The target was the S1 motif domain of polyribonucleotide nucleotidyltransferase from Aster yellows witches'-broom phytoplasma.

Target sequence: GTCYQASILRFLSDKQGKMIGAVAQVCPGIEGLIHVNKMKFQKITDVLKIGETVLVKCTKINERGRIDFLLLPKK

Starting minibinder sequence: SNNGRPFTPLERSQAISLRAEYGRISKKIAKEHLAEIIRDGKKNGKSKAQVEKELKRARKSYPRAFGQGIDKFNAHLAS

All structures and binding effects here were computed rather than measured, so experiments might show something different.

## Mutant 1: Phe73Tyr

As a variant of the starting design, the initial running best, Phe73Tyr was a weaker predicted binder. In binder helix 2, Phe73 had rested against target Ile30. A hydroxyl may suit that nonpolar neighbour poorly, though the mutant could not be placed reliably.

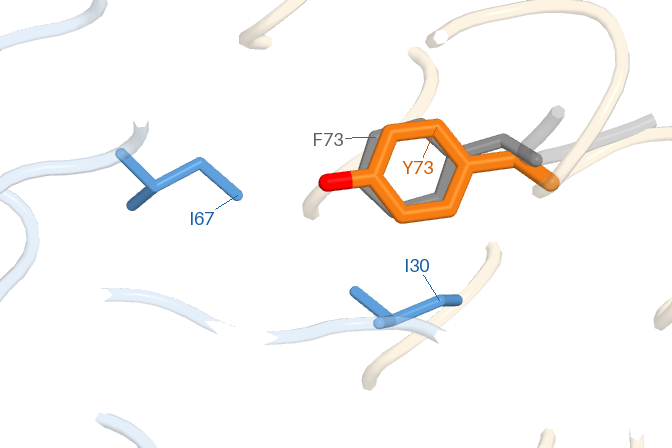
Phe73Tyr near target Ile30 and Ile67, with the old side chain gray, the new one orange and target residues blue. Only one of the repeated predictions is pictured each time, with dashes for its possible hydrogen bonds; the discussion ignores those that don't recur across predictions.

## Mutant 2: Phe7Leu and Ile29Thr

With Phe7Leu and Ile29Thr, predicted binding was about as strong as in the running best, which was retained. The binder's loop residue Phe7 had touched target Cys27 and Pro28, and Ile29 in helix 1 had met target Ile61. The new arrangement was uncertain, and neither substitution could be judged separately.

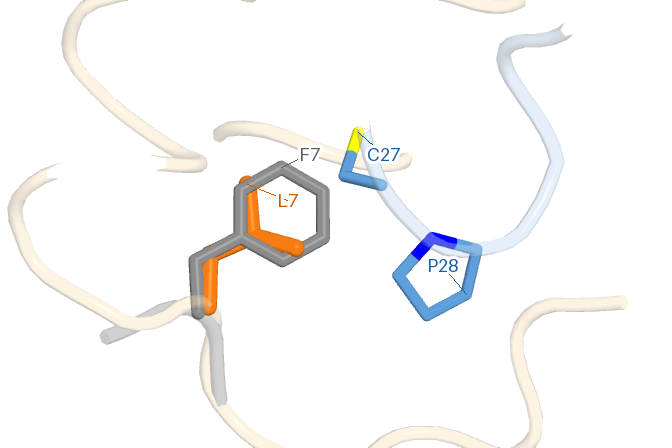
Phe7Leu beside target Cys27 and Pro28.

## Mutant 3: His76Ala

Carrying His76Ala, the binder was greatly improved in predicted binding and became the running best. In helix 2, histidine had contacted target Gly29 and Ile30 and hydrogen-bonded to the Gly29 backbone. Alanine kept only the Ile30 contact. Accommodating a bulky, polar ring may have cost more than its hydrogen bond returned.

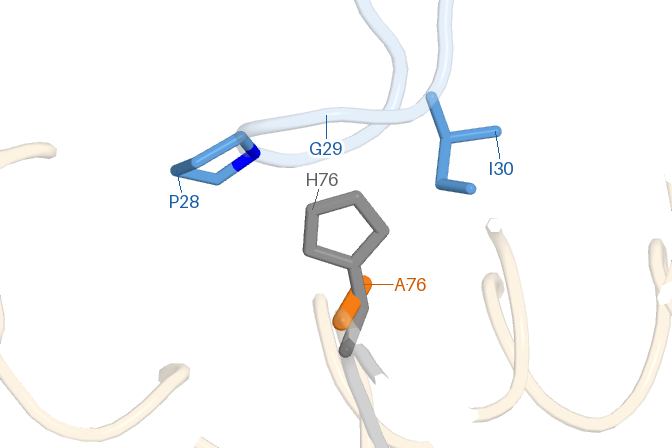
His76Ala beside target Pro28, Gly29 and Ile30.

## Mutant 4: Leu18Trp and Ser26Met

With Leu18Trp and Ser26Met in helix 1, modelled engagement of the target was far worse than by the running best. Leu18 had nestled among target Tyr4, Val26, Cys58 and Ile67, whereas Ser26 only grazed target Ile61. Tryptophan may have overfilled the leucine site, but the substitutions came together and gave no dependable structure.

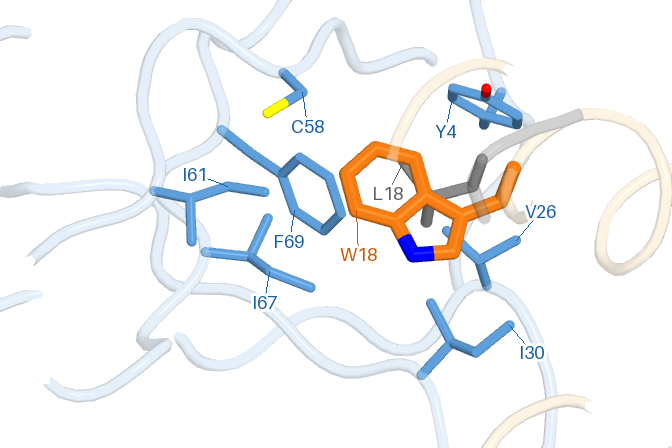
Leu18Trp among target Tyr4, Val26, Cys58 and Ile67.

## Mutant 5: Phe66Tyr

The Phe66Tyr substitution reduced predicted affinity. From helix 2, phenylalanine had lain against target Ile61 and Gly65, while tyrosine made no consistent target contact. This patch probably preferred a wholly nonpolar ring.

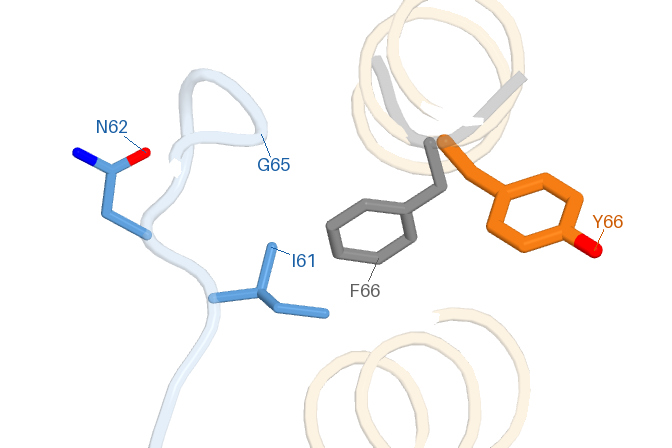
Phe66Tyr near target Ile61, Asn62 and Gly65.

## Mutant 6: Ser17Ala

As a variant of the running best, Ser17Ala was predicted to bind about equally well and was not kept. In helix 1, serine had brushed target Thr2 and Tyr4, and alanine brushed only Tyr4. The hydroxyl apparently contributed little in this design.

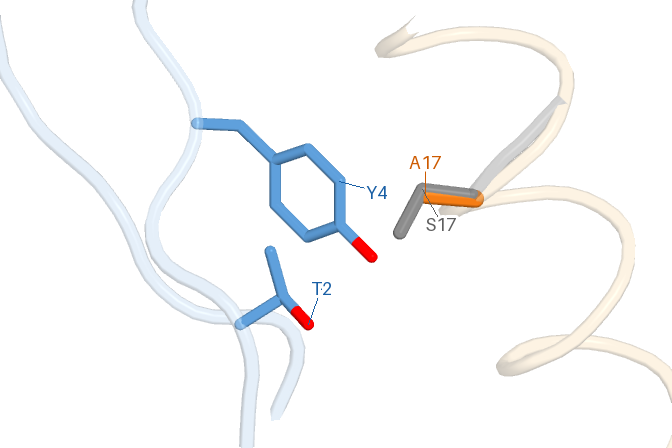
Ser17Ala near target Thr2 and Tyr4.

## Mutant 7: Ala65Leu

In the Ala65Leu mutant, computed binding was about as strong as in the running best, so alanine stayed. This helix 2 residue had skimmed target Glu63 and Gly65. Leucine packed against target Arg64 and Gly65, but binder Phe66 lost its Gly65 contact, perhaps cancelling any gain.

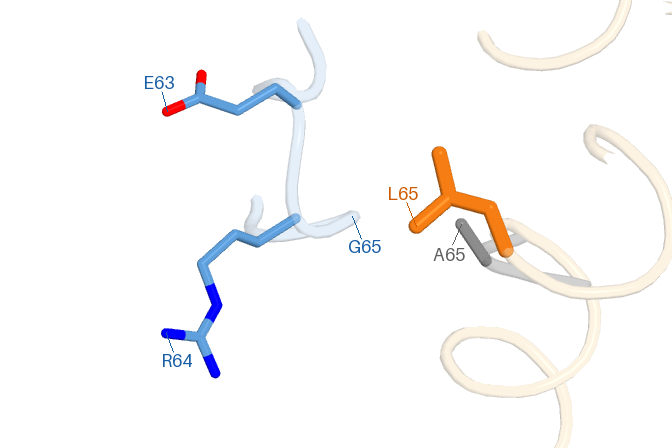
Ala65Leu beside target Glu63, Arg64 and Gly65.

## Mutant 8: Glu21Leu and Tyr22Asn

Carrying Glu21Leu and Tyr22Asn in helix 1, the binder was severely impaired in predicted binding. Glu21 had hydrogen-bonded to target Tyr4. Tyr22 had covered target Ile61, Gly65 and Ile67 and hydrogen-bonded to the Gly65 backbone. Leucine lacks a polar tip and asparagine lacks tyrosine's reach, so either could have been responsible; no reliable structure emerged.

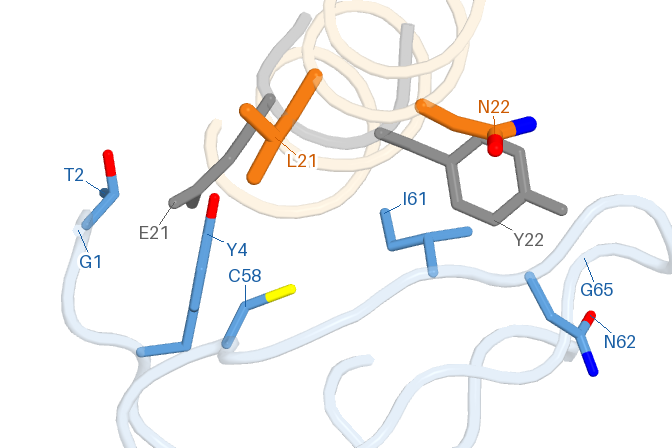
Glu21Leu and Tyr22Asn near target Tyr4, Cys58, Ile61 and Gly65.

## Mutant 9: Leu18Val

With Leu18Val in place, the target was predicted to be engaged far worse. Valine still touched target Tyr4 and Val26 but lost Cys58, Ile67 and the hydrogen bond from its own backbone to Tyr4. It was probably too short, and new contacts by binder Ser17 and Glu21 did not compensate.

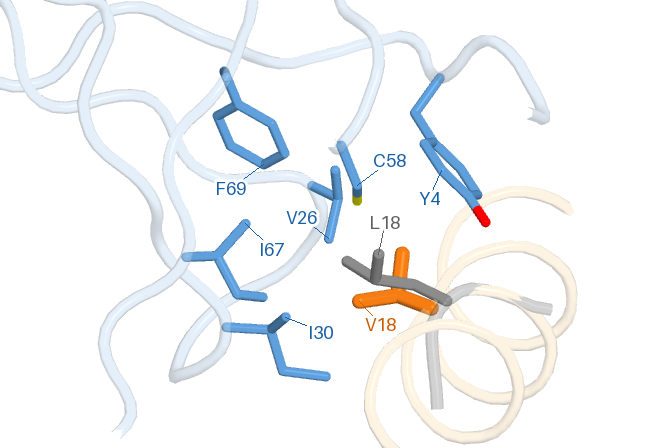
Leu18Val among target Tyr4, Val26, Cys58 and Ile67.

## Mutant 10: Leu18His

The Leu18His substitution sharply reduced predicted affinity. The binder sat differently on the target, and histidine found no steady partner there. Its polar ring was presumably a poor match for the hydrophobic strand surface that leucine had occupied.

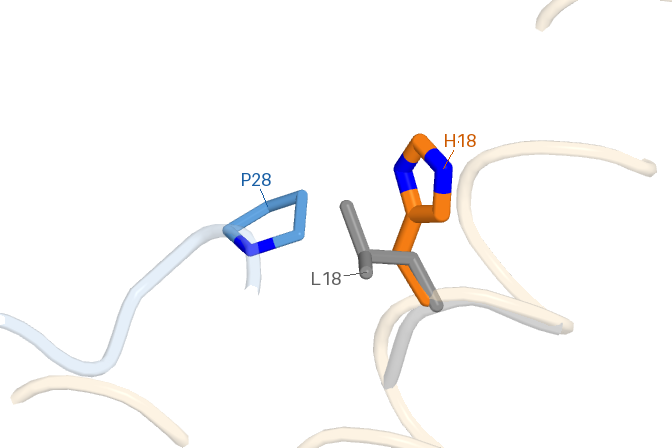
Leu18His and target Pro28, with the old binder laid onto the new pose.

## Mutant 11: Ile29Thr and Tyr62Met

The mutant combining Ile29Thr and Tyr62Met was a stronger predicted binder and became the running best. Thr29 preserved the packing against target Ile61, hydrogen-bonded to its backbone and reached Asn62. In helix 2, Met62 met target Glu63, whereas Tyr62 had made no lasting contact. Binder His33 also reached Glu63, and binder Ser17 gained a hydrogen bond to target Tyr4. Threonine's mixed polar and nonpolar character plausibly suited this site, but neither substitution could be credited alone.

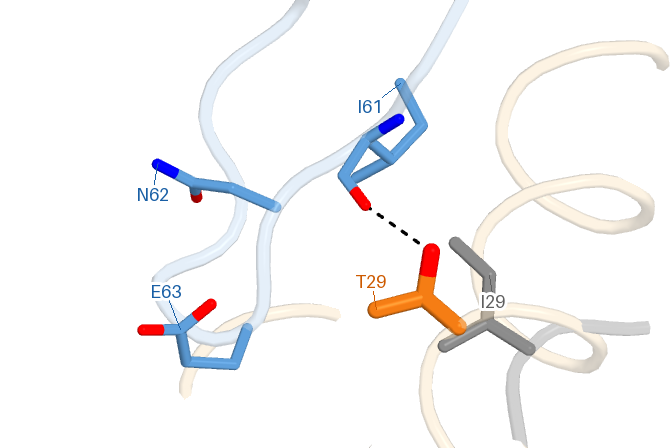
Ile29Thr beside target Ile61, Asn62 and Glu63.

## Mutant 12: Ser17Ala and Phe73Trp

With Ser17Ala and Phe73Trp, modelled binding was far weaker than in the running best. Ala17 gave up the hydrogen bond to target Tyr4, while Trp73 touched target Ile30 and Ile67 as phenylalanine had. Tryptophan's bulk was a plausible cause, although the earlier, neutral Ser17Ala result came from a design lacking that hydrogen bond.

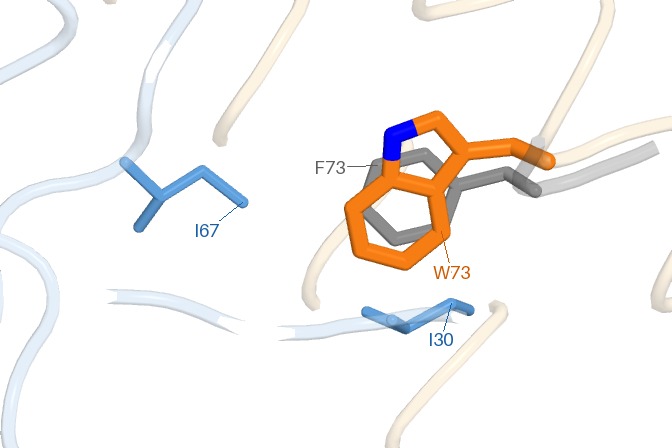
Phe73Trp beside target Ile30 and Ile67.

## Mutant 13: Phe7Ile

Carrying Phe7Ile, the binder was greatly impaired in predicted binding. Isoleucine kept target Pro28 but lost Cys27. Farther away, binder Tyr22 left target Ile67 and switched its hydrogen bond from the Gly65 backbone to that of Glu63, while binder Ile25 lost target Lys60. Branching close to the loop's backbone may have shifted helix 1.

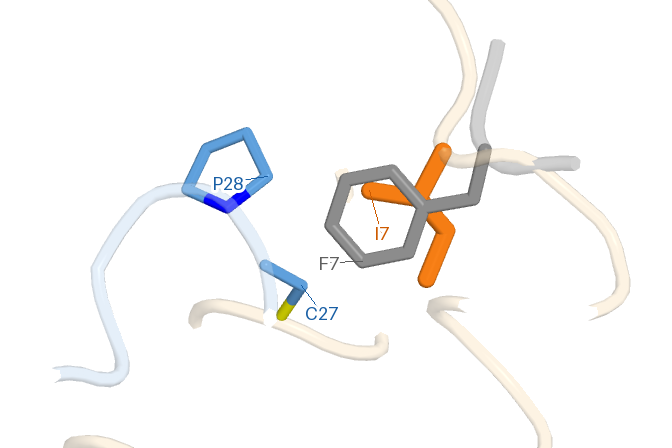
Phe7Ile beside target Cys27 and Pro28.

## Mutant 14: Ser17Asp

With Ser17Asp in place, predicted engagement was about as good as by the running best, and serine was retained. Aspartate only grazed target Tyr4, which lost its hydrogen bonds to binder positions 17 and 21. Those bonds therefore seemed to add little net stability.

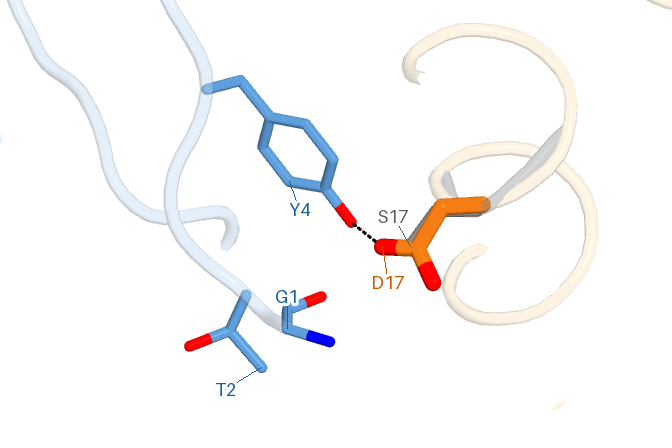
Ser17Asp near target Gly1, Thr2 and Tyr4.

## Mutant 15: Leu18Glu

The Leu18Glu substitution greatly reduced computed affinity. In the running best, leucine contacted target Tyr4, Val26, Cys58 and Phe69. Burying a charge there would probably be costly, though the mutant's placement was uncertain.

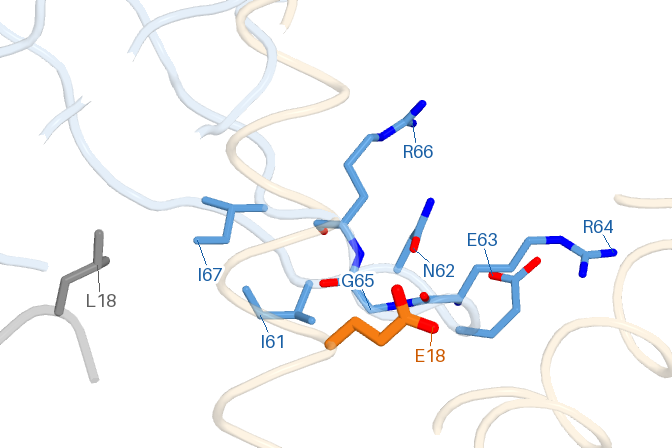
Leu18Glu laid onto the earlier design's pose, with target residues Ile61 through Ile67.

## Mutant 16: Phe66Asp

As a variant of the running best, Phe66Asp was a far weaker predicted binder. The ring had covered target Ile61, Glu63 and Gly65, whereas aspartate scarcely reached Glu63. Binder Tyr22 also lost its hydrogen bond to target Gly65 and its Ile67 contact. Lost nonpolar surface and repulsion from Glu63 were both plausible causes.

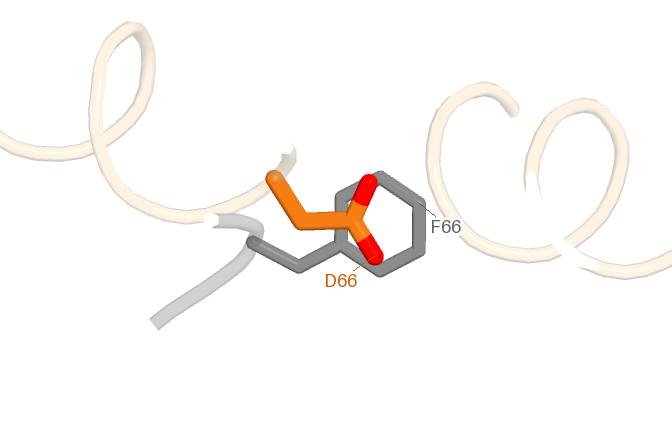
Phe66Asp with the old binder laid onto the new pose and no target residue close enough to draw.

## Mutant 17: Glu11Met

In the Glu11Met mutant, predicted binding was far weaker than in the running best. Both side chains touched target Cys27 from helix 1, so local contacts did not explain the loss. Binder Tyr22 and Ile25 changed contacts as they had with Phe7Ile, suggesting a wider shift.

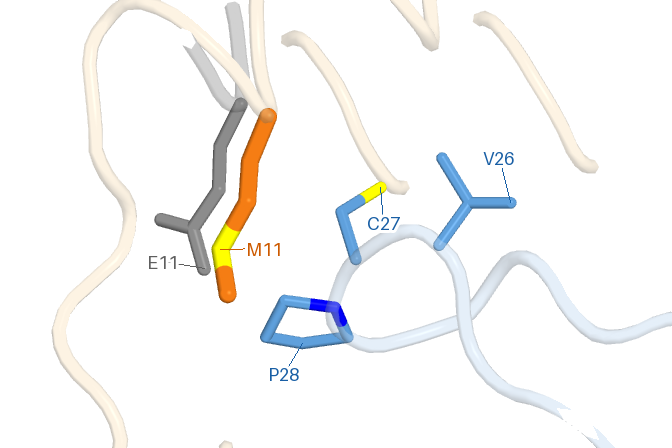
Glu11Met near target Val26, Cys27 and Pro28.

## Mutant 18: Phe7Leu

Carrying Phe7Leu, the binder was improved in predicted binding and became the running best. Leucine held target Cys27 while binder Arg5 took over target Pro28, and binder Ser17 exchanged its hydrogen bond to target Tyr4 for packing. Unlike isoleucine, leucine preserved binder Tyr22's contacts, perhaps because it branches farther from the backbone. Its earlier neutral pairing with Ile29Thr suggested that the benefit depended on the surrounding sequence.

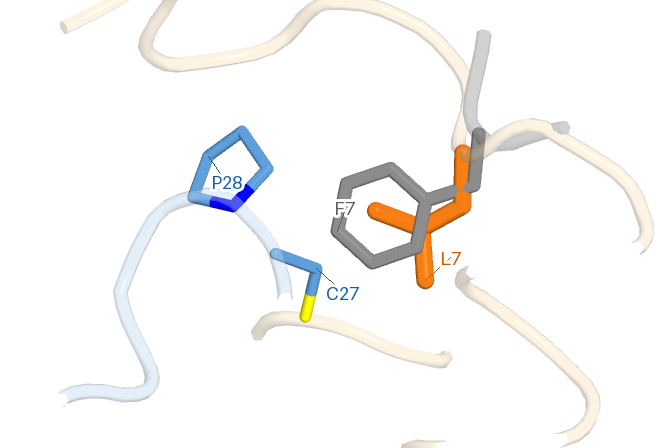
Phe7Leu beside target Cys27 and Pro28.

## What the predictions favored

The best design overall carried Phe7Leu, Ile29Thr, Tyr62Met and His76Ala, and was predicted to bind far better than the start.

Final sequence: SNNGRPLTPLERSQAISLRAEYGRISKKTAKEHLAEIIRDGKKNGKSKAQVEKELKRARKSMPRAFGQGIDKFNAALAS

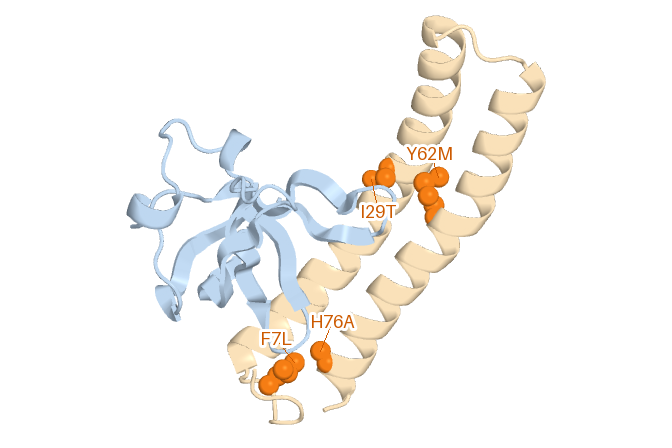
The final complex, with the target pale blue, the binder pale orange and side chains that differ from the start as orange spheres.

The predictions favored closely fitted nonpolar side chains at the centre of the interface. Binder position 18 called for leucine against target Tyr4, Val26 and Cys58, and positions 66 and 73 for phenylalanine against target Ile61 and Ile30, respectively. Binder Tyr22, combining packing with a hydrogen bond to the target backbone, also appeared important, though it was never changed alone.

Around this centre, the models preferred leucine at binder position 7, glutamate at 11, a small alanine at 76, and Thr29 together with Met62. Positions 17 and 65 tolerated the single substitutions tried. The predictions argued against short, polar or charged residues at 18, ring hydroxyls at 66 or 73, aspartate at 66, isoleucine at 7 and methionine at 11. Tryptophan at 18 or 73 also looked unfavorable, but was seen only in double mutants.